An exposed strand crowded with lysines and glutamates poses an awkward chemical problem. Its backbone offers hydrogen bonds, but its side chains are flexible, mixed in charge and comfortable in water, so a binder has to make up for the water it displaces. Such a strand ran through the site considered here, on an Apple domain-containing protein from Pseudomonadota, and the binder was a 122-residue nanobody. Nothing was tested at the bench: all structures and effects on binding were a model's predictions.

The target sequence: MIKTFKYSILGALLITIPAFSADMVFEKKENILLKGKISTVKTSKKFRNLEACQALCESRSSCAAFTLDTSKGSCTILKNVSKEVSSSNATSGIKQ

The starting nanobody: EVQLVESGGGVVQPGGSLRLSCAASGFRFSLSNMYWYRQAAGIERELIASINSLGSTKYVDSVKGRFTISRDNSENTMYLQMNSLRAEDTGLYYCARSVLRKSRGGGRKTVWGQGTLVTVSS

Predicted structure:
Amino acid sequence: MIKTFKYSILGALLITIPAFSADMVFEKKENILLKGKISTVKTSKKFRNLEACQALCESRSSCAAFTLDTSKGSCTILKNVSKEVSSSNATSGIKQ
Amino acid sequence: EVQLVESGGGVVQPGGSLRLSCAASGFRFSLSNMYWYRQAAGIERELIASINSLGSTKYVDSVKGRFTISRDNSENTMYLQMNSLRAEDTGLYYCARSVLRKSRGGGRKTVWGQGTLVTVSS
């Protein structure tokens, strides 16, 4: 007498792939102004904040670092860093 | 993997001394500004000392003249020399660094070690 086969339900493979974007990590450098090979200097109001200055650097593959200088109202994008200078009006980031 | 490991805590009498160490790995230590924080029971962590990548230091008033922060970039290690210890210096001592991360909307983040306990008691 025939067939004890039950349906095998192959479970659908649920692939929950988290969308990992590459984390852009900067070493945060309070009270440091960075010097080096300048790519760009932005002085318009929309770049006079840490988030916007950082984002500008992130948008450029050649950016190694940035300096936000609140006394000059400038966001400086650097291709490299050759020197660090203490400055109470500057916050910088170096790409890891 | 980024690691910060504090050591050198212990029990000491008032007026005594301790030297704390912070061993760092997994990042470019020589480029980093480094910090010491402390946390007394029931209180939020407070910044007590900082040293930038150029070796320039800052202290809160309560530790000036008693504590000395230093760094050895060849050993990827930061130090806190604590002299003239007082009962109010009792707490967990943390080394820290600050990063900026895009994945969190460009937010600032403090990266901590596990802490080392300093107990100043008679």
């Amino acid at each position: 007498m025939i067939k004890t086969f039950k349906y095998s339900i192959l479970g659908a493979l649920l692939i929950t792939i988290p969308a990992f974007s590459a984390d852009m990590v900067f070493e945060k450098k309070e009270n440091i102004l960075l010097k080096g090979k300048i790519s760009t200097v932005k002085t318009s109001k929309k770049f006079r904040n840490l988030e916007a200055c950082q984002a500008l650097c992130e948008s450029r593959s050649s950016c190694a670092a940035f300096t936000l200088d609140t006394s000059k109202g400038s966001c400086t994008i650097l291709k490299n860093v050759s020197k660090e200078v203490s400055s109470s009006n500057a916050t910088s980031g170096i790409k890891q | 993997e980024v690691q910060l490991v504090e050591s050198g805590g212990g029990v000491v009498q008032p007026g005594g001394s301790l030297r704390l160490s912070c061993a760092a790995s997994g990042f470019r230590f020589s480029l980093s500004n480094m910090y010491w924080y402390r946390q007394a029971a029931g209180i939020e962590r407070e910044l007590i000392a900082s040293i930038n990548s150029l070796g320039s230091t800052k202290y809160v008033d309560s530790v000036k003249g008693r504590f000395t922060i230093s760094r050895d970039n060849s050993e990827n290690t930061m130090y806190l020399q604590m002299n003239s210890l007082r009962a109010e210096d009792t707490g967990l001592y943390y080394c820290a660094r600050s990063v900026l991360r895009k994945s969190r909307g460009g937010g600032r983040k403090t990266v901590w070690g596990q802490g080392t306990l300093v107990t100043v008691s008679s």

Residues are numbered sequentially along each chain, without an antibody numbering scheme. At the start, the nanobody's third binding loop, CDR3, paired its backbone with target Met24, Phe26 and Lys28. CDR1 met target Glu27, Lys29, Glu30 and Ile94, while CDR2 reached toward Ile32, Glu84 and Val85. Each variant was a single mutation of the parent sequence, meaning the best design up to that point, and was compared with it.

L100Y, in CDR3, made the nanobody less likely to bind, by the model. Leu100 had paired its backbone with target Phe26 and nestled its side chain among Phe26, Lys28, Leu50, Gln54 and Phe66. The tyrosine variant could not be placed reliably, so its contacts were unknown. A longer, rigid ring with a polar tip may have fitted poorly in this largely hydrophobic pocket.

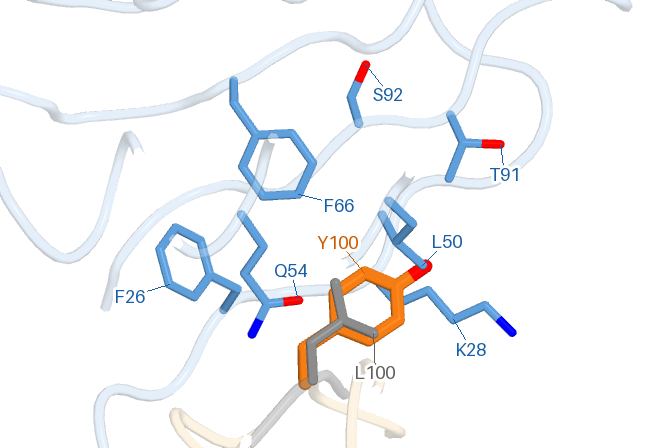
L100Y with the old side chain in gray, the new one in orange and target residues, including Phe26, Leu50 and Phe66, in blue. Dashes in these pictures mark polar contacts in a single prediction; the text counts only contacts that most of the models share.

With S32R, in CDR1, predicted binding became far less likely. Ser32 had rested against target Glu27 and hydrogen-bonded to it. Arginine might seem a natural partner for glutamate, but the model found no dependable arrangement for the complex. One possible reason was that the long side chain brought positive charge close to target Lys28 and Lys29.

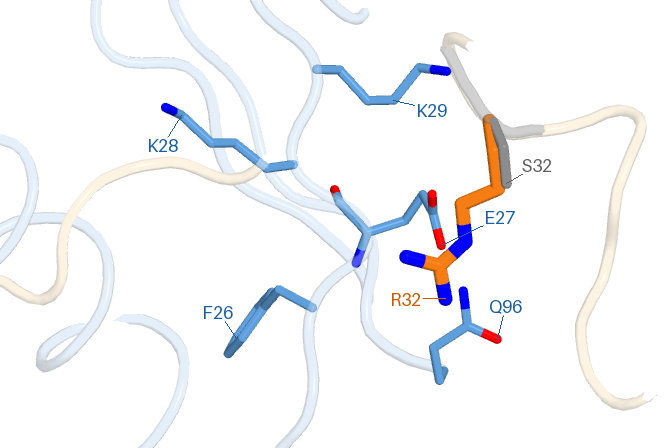
S32R laid onto the parent's pose, near target Glu27, Lys28 and Lys29.

The model judged Y35W less likely to bind than the parent sequence. Tyr35, in CDR1, had only grazed target Glu30, and with tryptophan the nanobody's placement was uncertain. So faint a contact did little to explain the result, although the larger ring or the missing hydroxyl could have mattered.

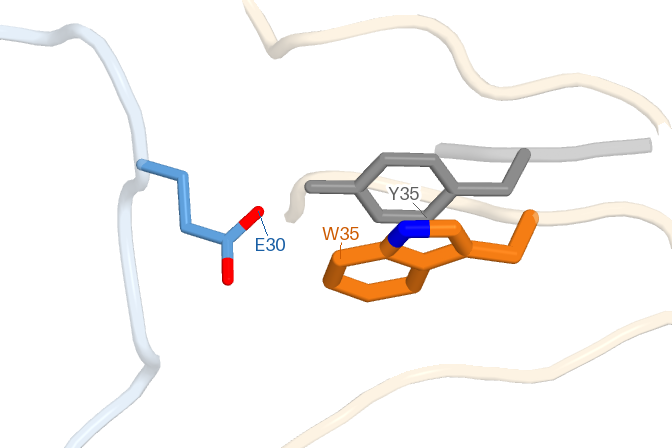
Y35W beside target Glu30.

G105H left the predicted chance of binding about the same. This CDR3 glycine had brushed target Glu51, and histidine found no lasting partner. Elsewhere, binder Arg101 lost its salt bridge to target Asp23, and binder Lys102 its backbone hydrogen bond to Met24, which suggested that those contacts were dispensable. The mutation was not carried forward.

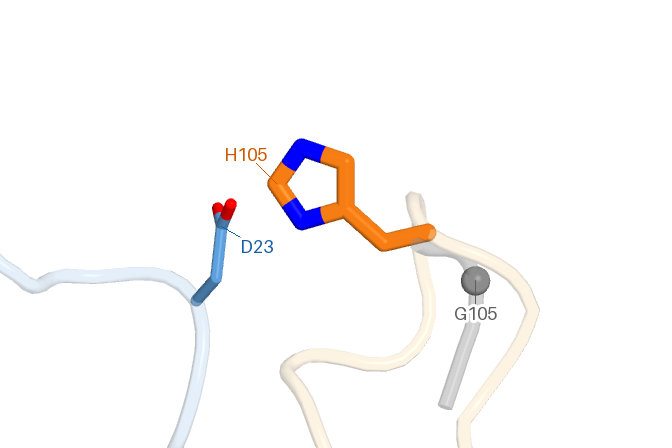
G105H shown with target Asp23.

S56N, in CDR2, made no real difference to the prediction. Serine had scarcely reached target Ser86, whereas the longer asparagine formed a hydrogen bond with it. An exposed hydrogen bond often just replaces one to water, which may be why the contact brought no benefit. Serine stayed.

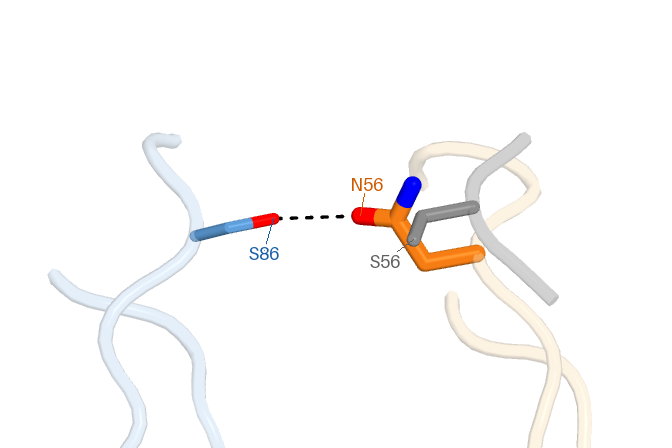
S56N next to target Ser86.

The K58F variant was, by the model, about as likely to bind as its parent. Lys58 in CDR2 had made only glancing contact with target Asn31, and phenylalanine held no steady contact at all. A hydrophobic ring helps when it has a surface to cover, and here it apparently had none. The starting design remained the parent sequence.

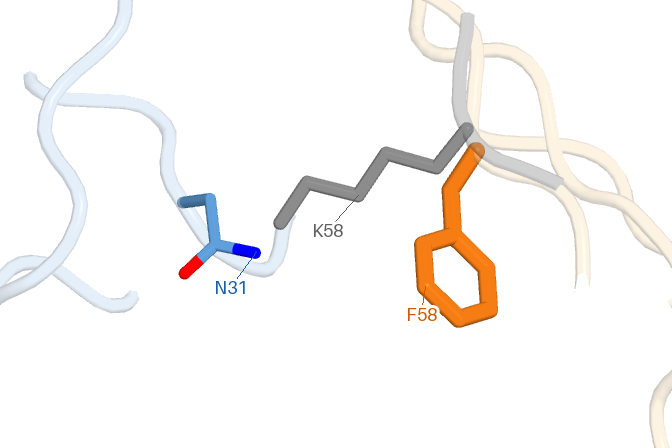
K58F and target Asn31.

S32L made the nanobody more likely to bind, by the model. Leucine gave up serine's hydrogen bond to target Glu27 but still lay against that residue, while binder Lys102 lost its backbone bond to target Met24. Glutamate has a nonpolar stem beneath its charged tip, and leucine may have covered it better than serine did, without bringing in arginine's charge. This variant became the parent sequence.

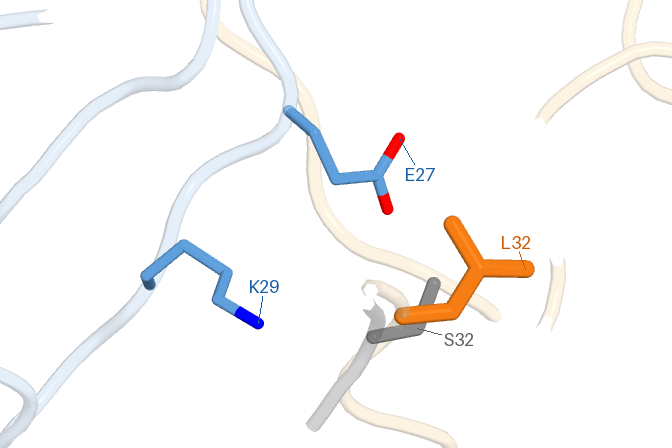
S32L alongside target Glu27 and Lys29.

After R97Y, in CDR3, the model rated binding far less likely. Arg97 had formed a salt bridge with target Glu27, which tyrosine hardly touched, and the bridge from binder Arg101 to target Asp23 also disappeared. Since that second bridge had been lost harmlessly in G105H, the missing charge pair with Glu27 was the likelier cause.

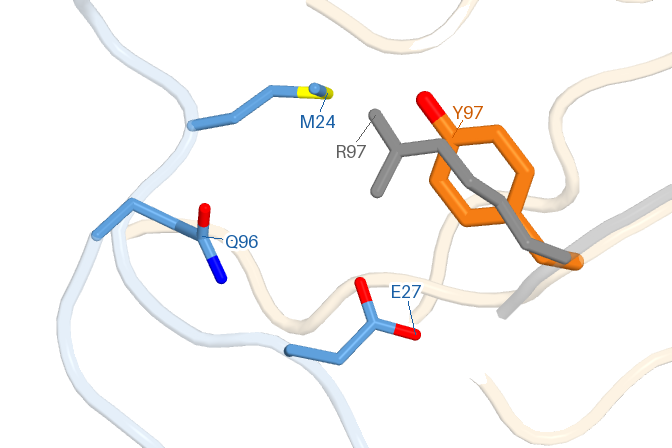
R97Y among target Met24, Glu27 and Gln96.

S98H raised the predicted likelihood of binding. In the parent sequence, Ser98 of CDR3 had held target Lys28 through a backbone hydrogen bond alone. Histidine kept that bond, leaned against Lys28 and hydrogen-bonded to target Glu30. Binder Tyr35 also gained a hydrogen bond to Glu30, and binder Ser103 settled against target Gln54. A flat ring with polar nitrogens seemed well suited to a spot offering both a lysine stem and a carboxylate. The parent sequence now carried S32L+S98H.

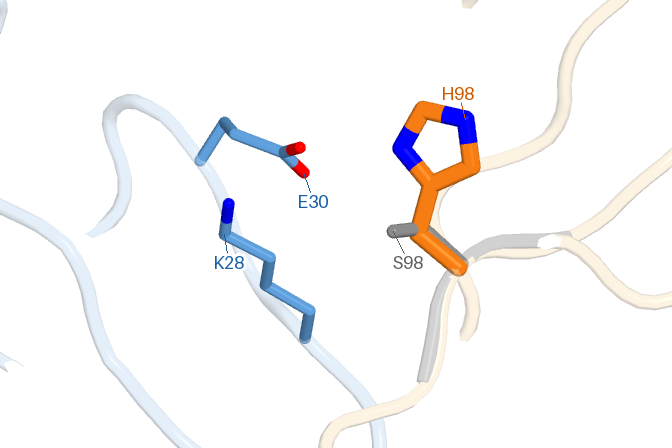
S98H with target Lys28 and Glu30.

H98Q, at the same position, was less likely to bind in the model's estimate. Glutamine preserved both the backbone bond and the packing with target Lys28, but lost the hydrogen bond to Glu30. The contacts gained by binder Tyr35 and Ser103 went too. Histidine's advantage therefore probably involved the network around Glu30, beyond simply covering the lysine, and His98 was retained.

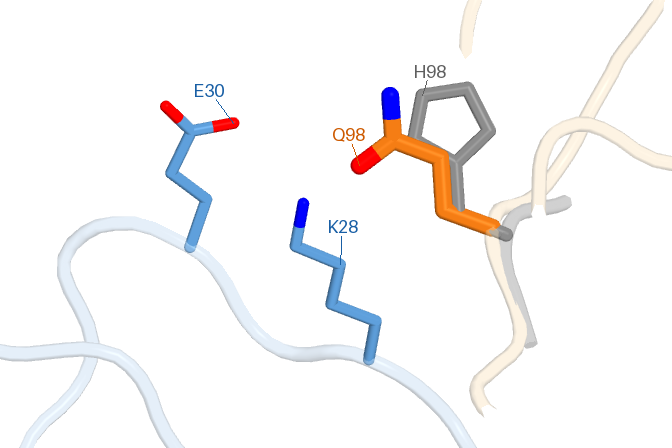
H98Q near target Lys28 and Glu30.

The prediction was essentially unmoved by R104K. Neither arginine nor lysine at this CDR3 position stayed in contact with the target, and the swap conserved the positive charge, so there was little for the interface to register. The parent sequence kept its arginine.

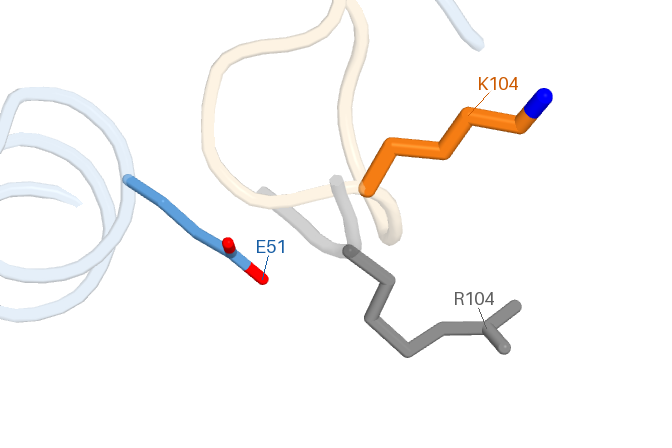
R104K shown with target Glu51.

N33D, in CDR1, came out about level with the parent sequence in the model. Asn33 had lain against target Lys29 and hydrogen-bonded to the backbone of Glu30. Aspartate kept the packing and exchanged that bond for a salt bridge with Lys29. Meanwhile, binder Tyr35 and His98 lost their hydrogen bonds to Glu30, and His98 no longer rested on target Lys28. The gain and losses plausibly cancelled, and the mutation was set aside.

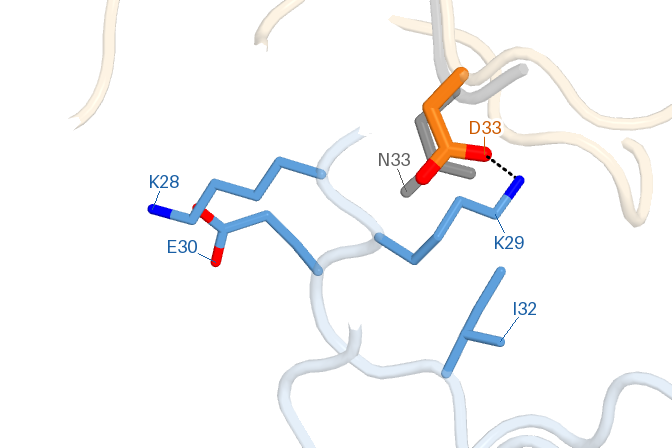
N33D amid target Lys28, Lys29, Glu30 and Ile32.

R108P gave a nanobody that the model considered more likely to bind. Arg108, in CDR3, had pressed against target Lys28, putting like charges close together, whereas proline only skimmed it. Relief of that repulsion was the simplest reading. Proline might also have stiffened the loop usefully, and no other variant separated these effects. The parent sequence became S32L+S98H+R108P.

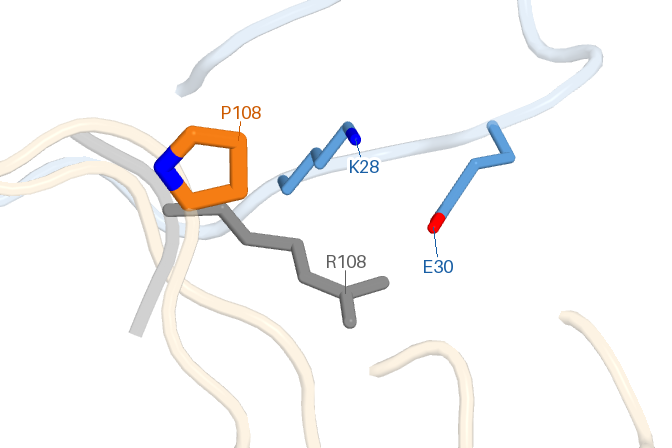
R108P beside target Lys28 and Glu30.

With F27N, the modelled likelihood of binding hardly changed. The nanobody's Phe27, in CDR1, had lain against target Glu27 and Gln96, while the smaller, polar asparagine made no persistent contact. The ring's packing on these polar residues apparently contributed little, and the parent sequence stayed as it was.

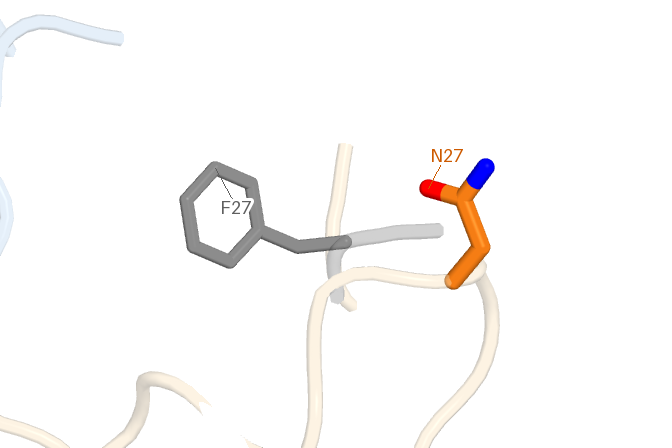
F27N, with the parent nanobody laid onto the variant's pose.

F27R was predicted to be about as likely to bind as the parent. Arginine also gave up the contacts with target Glu27 and Gln96, forming no salt bridge in return, though binder His98 gained packing against target Glu30. Position 27 thus seemed to tolerate aromatic, neutral polar and positive side chains alike. Phenylalanine was kept.

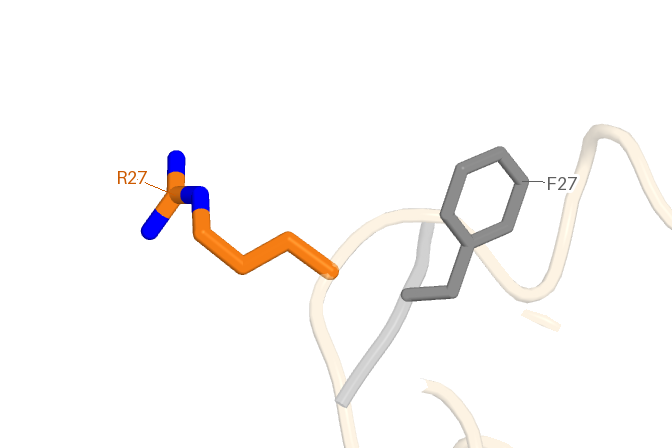
F27R, with the parent nanobody superimposed on the new pose.

By the model, L100Q was far less likely to bind. Glutamine kept the backbone bond to target Phe26, added one to Val25, and both touched and hydrogen-bonded to Lys28 and Gln54. However, leucine's packing against Phe26, Leu50 and Phe66 was gone, and binder Phe27 came away from target Glu27. The added hydrogen bonds evidently could not replace hydrophobic burial. Together with L100Y, this suggested a pocket suited to a nonpolar side chain of moderate size.

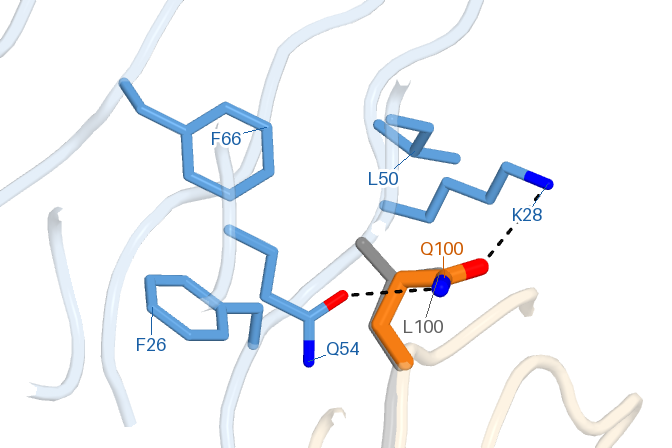
L100Q among target Phe26, Lys28, Leu50, Gln54 and Phe66.

V99Y sharply lowered the predicted chance of binding. Val99, between the CDR3 residues that paired with the target backbone, had sat against target Val25. Tyrosine lay against Met24 instead. Binder Phe27 lost its contacts with target Glu27 and Gln96, while binder Asn52 gained packing on Ile32 and a hydrogen bond to Ser86. Changes spread across all the loops hinted that the bulky ring had shifted the nanobody's seating.

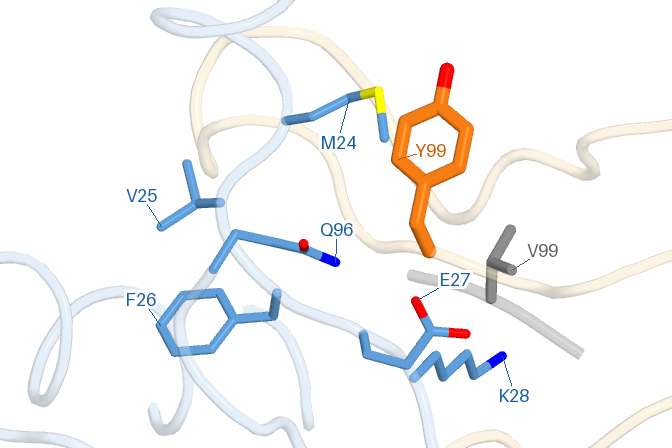
V99Y with target Met24 through Lys28 and Gln96.

The V99W variant was far less likely to bind than the parent sequence, according to the model. Tryptophan lost valine's contact with target Val25 and only brushed Phe26, Glu27 and Lys28. Binder Phe27 and Asn52 changed partners just as they had with tyrosine. The matching results suggested that hydrophobicity was not enough here, and that valine's compact, branched shape, which also favors an extended backbone, mattered. Valine stayed.

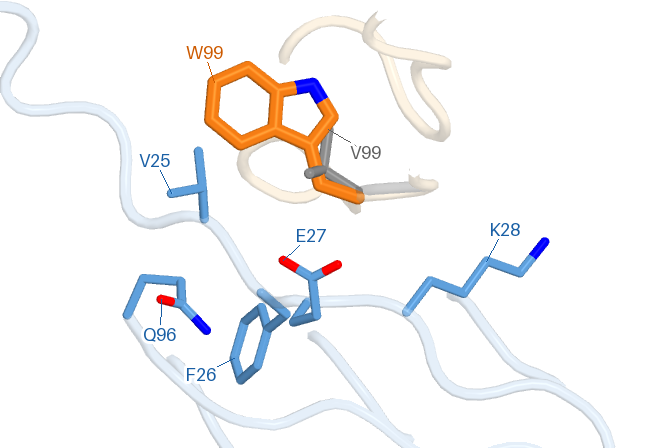
V99W near target Val25 through Lys28 and Gln96.

The best design overall was S32L+S98H+R108P. By the model it was far more likely to bind than the starting nanobody, and its interface was predicted with confidence.

Its sequence: EVQLVESGGGVVQPGGSLRLSCAASGFRFSLLNMYWYRQAAGIERELIASINSLGSTKYVDSVKGRFTISRDNSENTMYLQMNSLRAEDTGLYYCARHVLRKSRGGGPKTVWGQGTLVTVSS

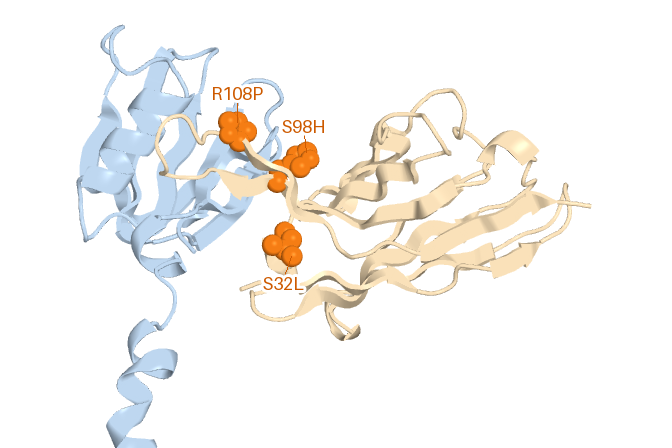
The whole final complex, with the target pale blue, the nanobody pale orange and the side chains of S32L+S98H+R108P as orange spheres.

For this target, the predictions favored a binder whose CDR3 paired its backbone with target Phe26 and Lys28, with binder positions 97 to 100 carrying the interface. Each called for different chemistry: arginine at 97 for the charge of Glu27, histidine at 98 to lie on Lys28 and reach Glu30, compact valine at 99 against Val25, and leucine at 100 in the pocket lined by Phe26, Leu50 and Phe66. Around that core, the model preferred leucine at binder position 32 against target Glu27, tyrosine over tryptophan at 35 beside Glu30, and uncharged proline over arginine at 108 near Lys28.

The predictions argued against large aromatic rings at binder positions 99 and 100, a polar side chain in the hydrophobic pocket, loss of the Arg97 salt bridge, and arginine close to target Lys28 and Lys29. Binder positions 27, 33, 56, 58, 104 and 105 tolerated the mutations tried without benefiting from them. Even on this highly charged surface, an added hydrogen bond or salt bridge did not by itself improve predicted binding, and the model favored changes that suited their immediate neighbors while leaving the hydrophobic contacts of CDR3 intact.